A tryptophan on one of the target's helices is the most distinctive residue of this site, lying beside a histidine and near short strands and loops with several polar and acidic side chains. The target is a DUF2513 domain-containing protein from Acidobacteriota, possibly a single domain of it, and the binder is an 86-residue miniprotein. All structures and binding effects here are computed, and none has been tested by experiment.

Target sequence: MDVYHKILARIYKDSAGQETVRVDFGEILKQEGFFPSIEQIASHMIKEGWITDSDRVHHVQITHWGIAEAKKAAKGVPDSSKAIEKDCNALVSRAKEITVMSEEFAGAPSKKKLNEIEKSISEIGKVIGRLSDNVN

Starting binder: SILKRIIDKAEHGKKYRNYFFKIPKSEKGKIGRVISELEKRGFKVQKAPLYENEKGHEVAPLRLENEKLDVLMYAYISFVEESELN

The binder initially meets the target mainly through its strands. Its Gln46, Ala48, Pro61, Arg63 and Tyr74 gather around target Trp65, while Tyr51 and Tyr76 reach target Glu19 and His64. Its first strand contributes Tyr16, Arg17, Asn18 and Phe20, with Asn18 hydrogen bonding to the backbone of target Glu19 and Ile62. Each variant is built on and compared with the incumbent, the best design so far.

## Variant 1: Y16F and R63F

Together, Y16F and R63F underperform the starting design in silico. Binder Tyr16 lies against target Ile46 and shares a backbone hydrogen bond with Asp53, while binder Arg63 rests on target Trp65. Both phenylalanines remove polar groups, and the complex is no longer modeled reliably. Neither change can be blamed individually.

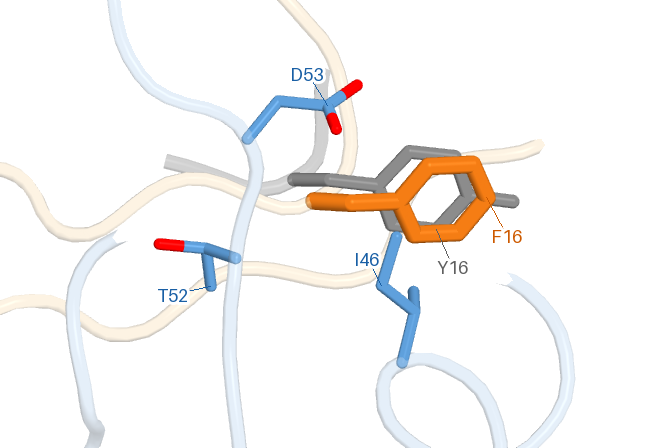
Y16F near target Ile46, Thr52 and Asp53, with the old side chain in gray, the new one in orange and target residues in blue. Throughout, dashed lines are the polar contacts of just the one model drawn; some don't hold up in repeat predictions, and the text doesn't count them.

## Variant 2: R17A

R17A is predicted to weaken binding. In the binder's first strand, Arg17 lies along target Asp53 and Ser54 and hydrogen bonds to the Ser54 backbone. The variant has no convincing placement, plausibly because alanine lacks the reach and positive charge that suit this acidic stretch.

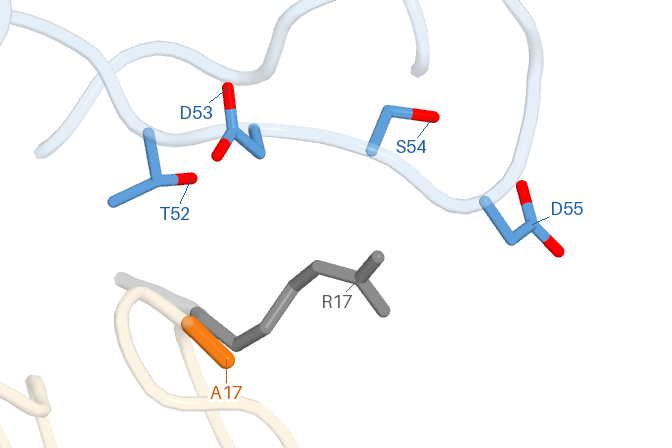
R17A, overlaid on the incumbent's pose, near target Asp53, Ser54 and Asp55.

## Variant 3: F20Y

The F20Y variant is expected to be a weaker binder. Binder Phe20 sits against target loop residues Glu19 and Thr20. Tyrosine adds only a hydroxyl, yet the binding mode becomes uncertain, suggesting that a polar tip is poorly accommodated here.

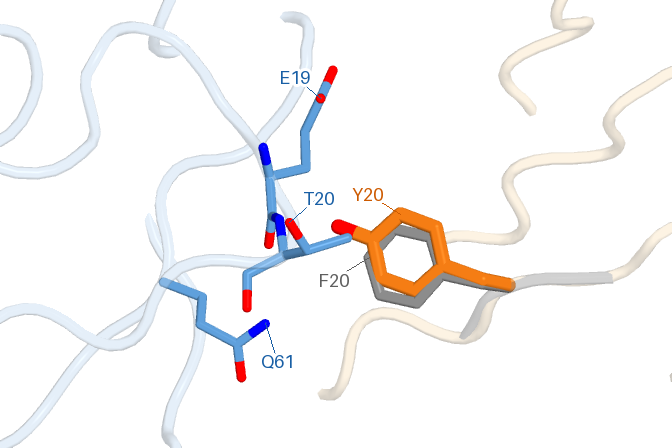
F20Y, overlaid on the incumbent's pose, near target Glu19, Thr20 and Gln61.

## Variant 4: R17K and Y76F

Combining R17K with Y76F is predicted to be damaging. Lysine keeps the charge of binder Arg17 but offers fewer hydrogen-bond donors. Binder Tyr76, in the fifth strand, touches target Glu19 and His64 and hydrogen bonds to the His64 backbone, which a phenylalanine side chain cannot do. Either loss could explain why no dependable complex emerges.

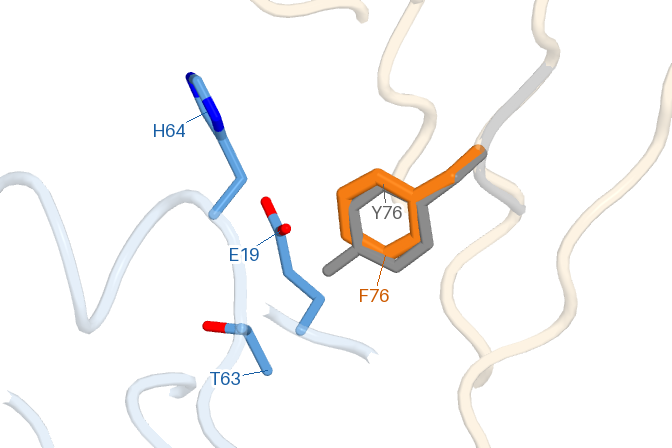
Y76F, overlaid on the incumbent's pose, near target Glu19, Thr63 and His64.

## Variant 5: A48I and Y76H

With A48I and Y76H, the design underperforms in silico. Binder Ala48 sits in a loop against target Trp65, where isoleucine may be too bulky. Histidine is shorter than binder Tyr76 and may not reach the target His64 backbone. The modeled arrangement is too doubtful to check either idea.

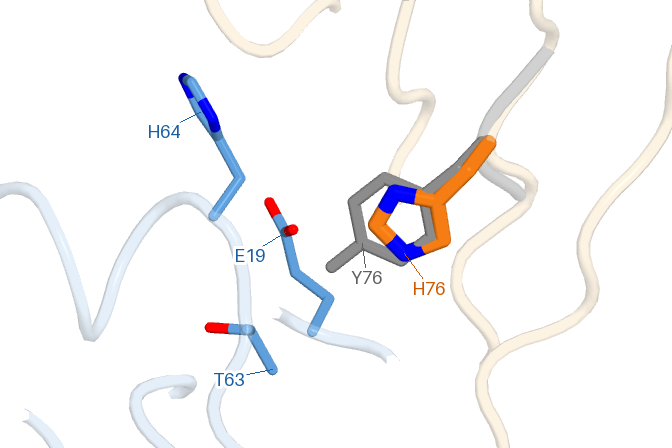
Y76H, overlaid on the incumbent's pose, near target Glu19, Thr63 and His64.

## Variant 6: E54Y

E54Y is predicted to weaken binding. Binder Glu54, in a loop, only grazes target Gln18, and with tyrosine there the binder cannot be placed with confidence. So marginal a contact does not explain the result.

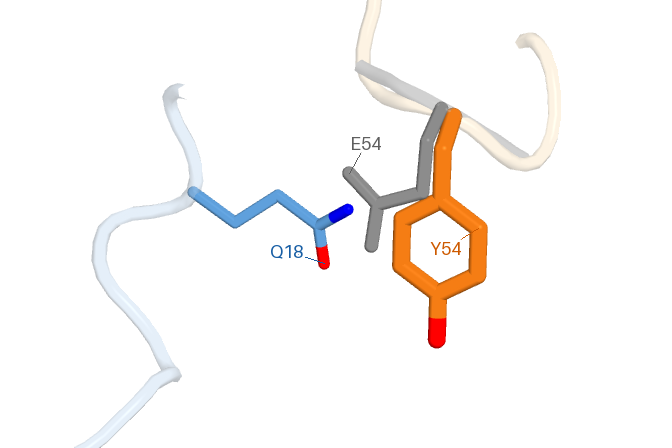
E54Y, overlaid on the incumbent's pose, near target Gln18.

## Variant 7: Y51D

Y51D outperforms the incumbent in silico by a wide margin and replaces it. Binder Tyr51, in the third strand, hydrogen bonds to target Glu19 and leans on His64. Aspartate keeps the His64 contact but gives up the hydrogen bond and brings a like charge near Glu19, normally a penalty. Meanwhile, binder Ala48 gains contact with target His64, and binder Pro61 loses contact with target Trp65. Removing the large ring may let the binder settle differently around the histidine, though the contacts do not fully account for the gain.

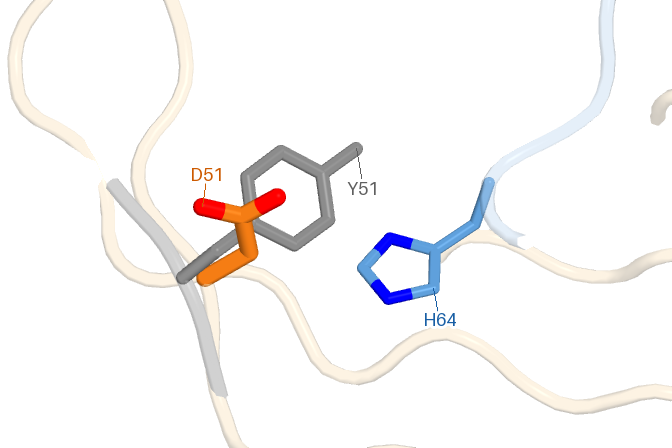
Y51D near target His64, with the earlier binder overlaid on the new pose.

## Variant 8: R33E

Added to the Y51D design, R33E is expected to give a much weaker binder. Neither residue at this position in the binder's second helix touches the target consistently. The charge reversal might disturb the fold or longer-range electrostatics, but the contacts offer no explanation.

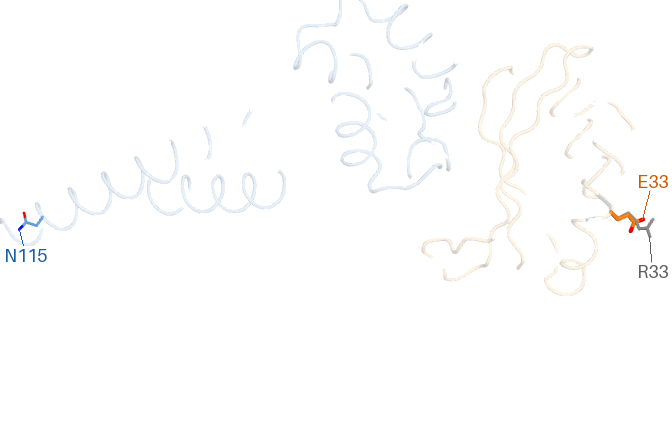
R33E with target Asn115.

## Variant 9: G32R and Y74H

The pairing of G32R and Y74H is predicted to be severely damaging. Binder Gly32, in the second helix, has no regular target partner, whereas Tyr74, in the fifth strand, spans target Thr52, Thr63 and Trp65. A smaller, more polar histidine may cover that patch poorly, or arginine may crowd the binder's own fold. The model gives no trustworthy complex.

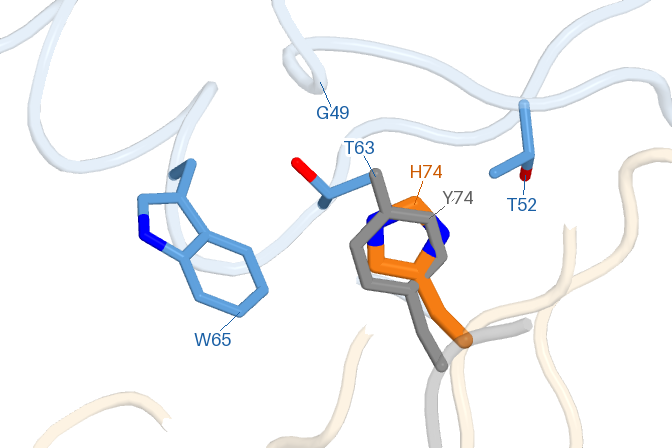
Y74H near target Gly49, Thr52, Thr63 and Trp65.

## Variant 10: S36A

S36A is predicted to be tolerated, performing about as well as the incumbent. Neither serine nor alanine at this binder helix position makes lasting contact with the target, consistent with a neutral result. The change is not carried forward.

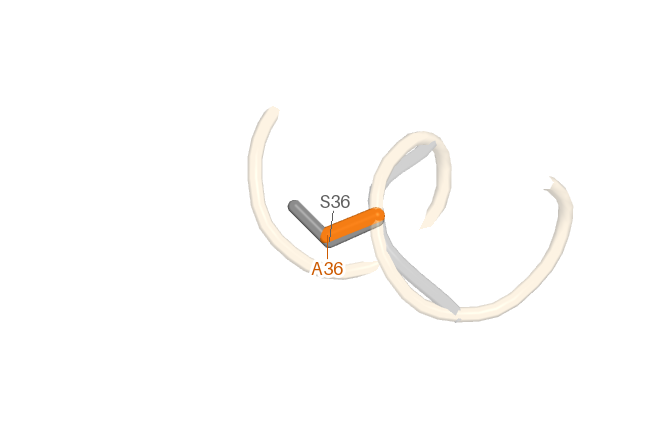
S36A, with the earlier binder overlaid on the new pose and no target residue close enough to draw.

## Variant 11: R63L

R63L underperforms sharply in silico. Binder Arg63, in the fourth strand, lies against target Trp65, and with leucine the docking becomes unreliable. Arginine's long chain and flat, charged tip can suit a tryptophan ring, so hydrophobicity alone seems an inadequate substitute. That would also fit the earlier variant containing R63F.

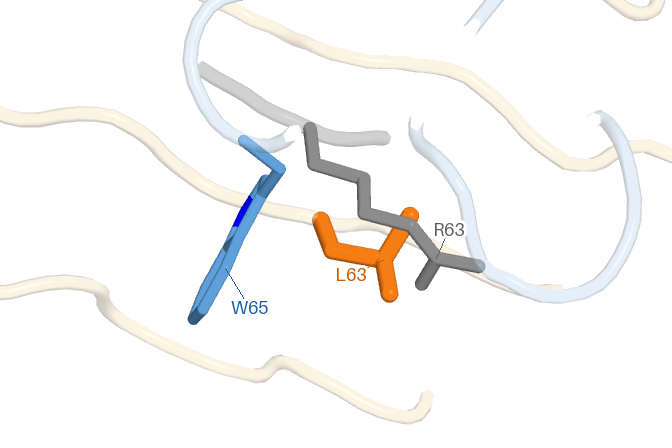
R63L beside target Trp65.

## Variant 12: M73I and Y74F

M73I with Y74F is predicted to strengthen binding greatly, and this variant becomes the incumbent, retaining Y51D. Binder Phe74 keeps the tyrosine's contacts with target Thr52, Thr63 and Trp65 and adds Gly49. Binder Pro61 regains target Trp65, while binder Tyr16 loses its backbone hydrogen bond to target Asp53.

A less polar ring may fit this patch more snugly, in keeping with the poor showing of the variant containing Y74H. Position 73 has no persistent target contact before or after, but isoleucine favors strands and could steady the binder. The credit therefore belongs to the pair.

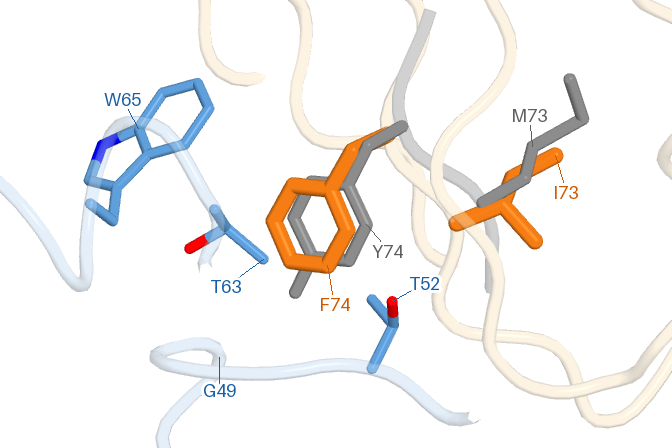
Y74F and M73I, with target Gly49, Thr52, Thr63 and Trp65.

## Variant 13: K55N

K55N leaves predicted binding essentially unchanged and is not kept. This binder loop position does not steadily engage the target with either side chain, so losing its charge appears to matter little.

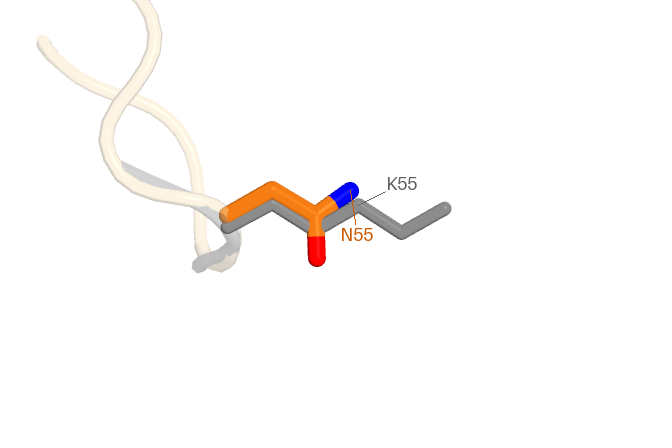
K55N, with no target residue close enough to draw.

## Variant 14: F20E and P61L

A design carrying F20E and P61L is expected to be a far weaker binder. Glutamate replaces binder Phe20's ring with a negative charge beside target Glu19. Leucine replaces the compact Pro61, which nestles against target His64 and Trp65 from the binder's fourth strand. Repulsion, crowding or both could underlie the lack of a well-defined complex.

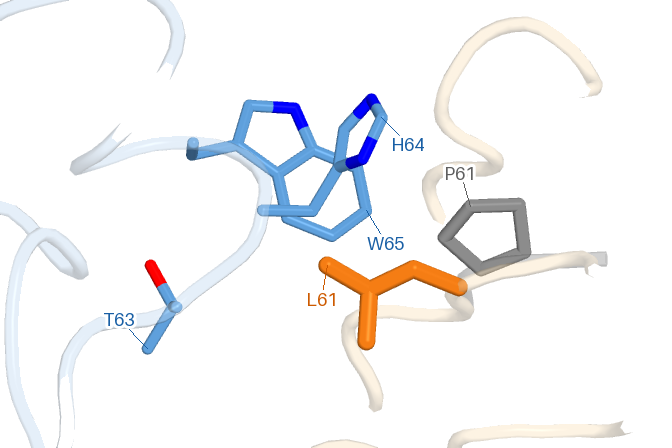
P61L, overlaid on the incumbent's pose, near target Thr63, His64 and Trp65.

## Variant 15: L62F and Y76L

L62F and Y76L together are predicted to weaken binding substantially, leaving the binder's position in doubt. Binder Leu62 only brushes target Trp65, while leucine at 76 lacks the ring and hydroxyl that tyrosine presents to target His64. Every replacement of Tyr76 fares poorly, but always alongside another change, so its importance remains an inference.

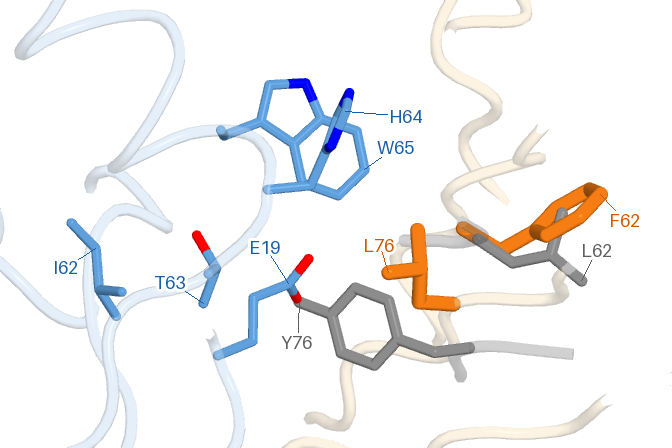
Y76L and L62F, with target Glu19, Thr63, His64 and Trp65.

## Variant 16: P61Q

On its own, P61Q is predicted to be highly damaging. Binder Pro61 fits against target His64 and Trp65, and no credible pose is found with glutamine. As with leucine, a longer, more flexible residue may spoil the close fit or the local backbone shape.

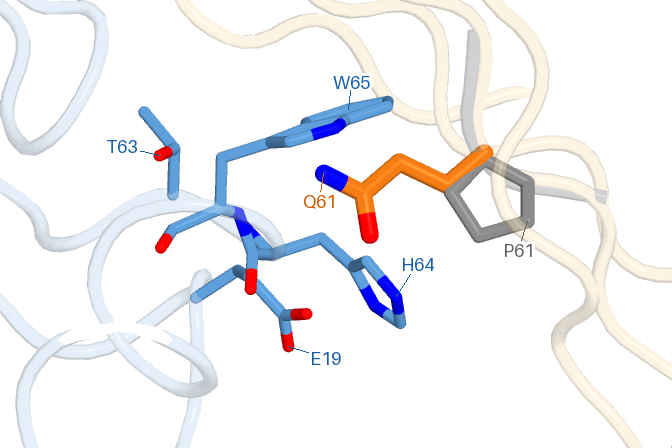
P61Q, overlaid on the incumbent's pose, near target Glu19, Thr63, His64 and Trp65.

## Variant 17: L72K

L72K markedly underperforms in silico. Binder Leu72, in the fifth strand, only skims target Ile46, Lys47 and Gly49, whereas lysine hydrogen bonds to the Lys47 backbone. Binder Tyr16 also recovers its backbone bond to target Asp53, and binder Arg63 gains a hydrogen bond to the target Glu48 backbone. These additions do not explain the decline. Leucine may support the binder's own packing, a role that new polar contacts would not replace.

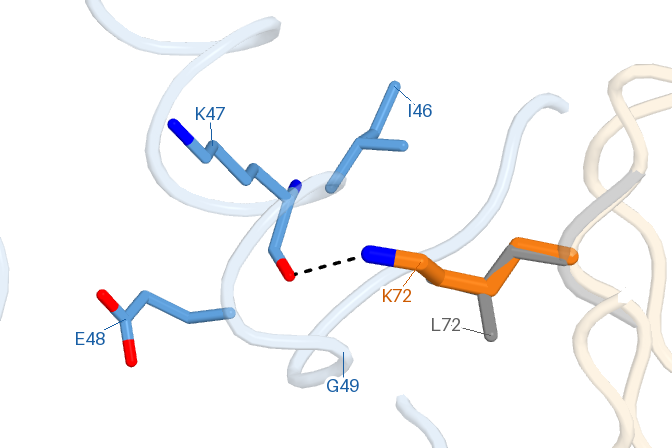
L72K near target Ile46, Lys47, Glu48 and Gly49.

## Variant 18: E54N and R63E

Introducing E54N and R63E is predicted to weaken binding severely, and the complex is poorly determined. Binder Glu54 has no stable target contact in the incumbent. Glutamate at 63 replaces the arginine on target Trp65 and puts a negative charge near target Glu48. R63E is the likelier cause given the R63L result, although E54Y is also unfavorable alone.

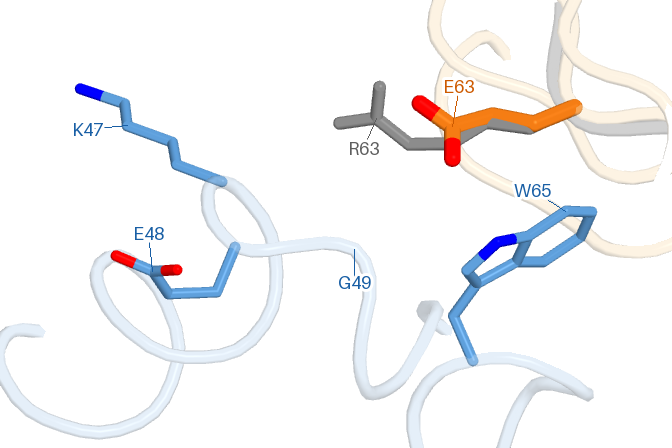
R63E, overlaid on the incumbent's pose, near target Lys47, Glu48, Gly49 and Trp65.

## The resulting design

The best design is variant 12, carrying Y51D, M73I and Y74F. Its interface is modeled with confidence, and it is expected to be a much stronger binder than the starting design.

Final binder: SILKRIIDKAEHGKKYRNYFFKIPKSEKGKIGRVISELEKRGFKVQKAPLDENEKGHEVAPLRLENEKLDVLIFAYISFVEESELN

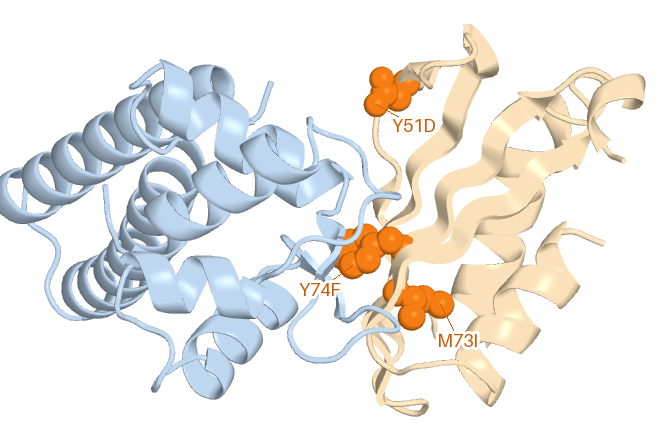
The whole final complex, with the target in pale blue, the binder in pale orange and side chains that differ from the start as orange spheres.

## What this target wants

The predictions favor close packing around target His64 and Trp65. In the binder, that means a compact proline at 61, arginine at 63 and phenylalanine at 74, the last supported only together with Ile73. Binder Gln46 and Ala48 complete this cluster, though neither is varied alone. At 51, aspartate is favored over tyrosine despite the nearby target Glu19, and Tyr76 supplies a ring and a hydrogen bond to the target His64 backbone.

Along the binder's first strand, the models favor Arg17 against target Asp53 and Ser54, and a nonpolar ring at 20 against target Glu19 and Thr20. Binder Tyr16 adds packing on target Ile46 and Asp53, and Asn18, never varied, bonds to the target backbone.

The predictions argue against truncating binder Arg17, replacing Pro61 or Arg63, and adding polarity at 20. Positions with little target contact also need care: S36A and K55N are tolerated in silico, but R33E, E54Y and L72K are predicted to be damaging, the last despite its added hydrogen bonds.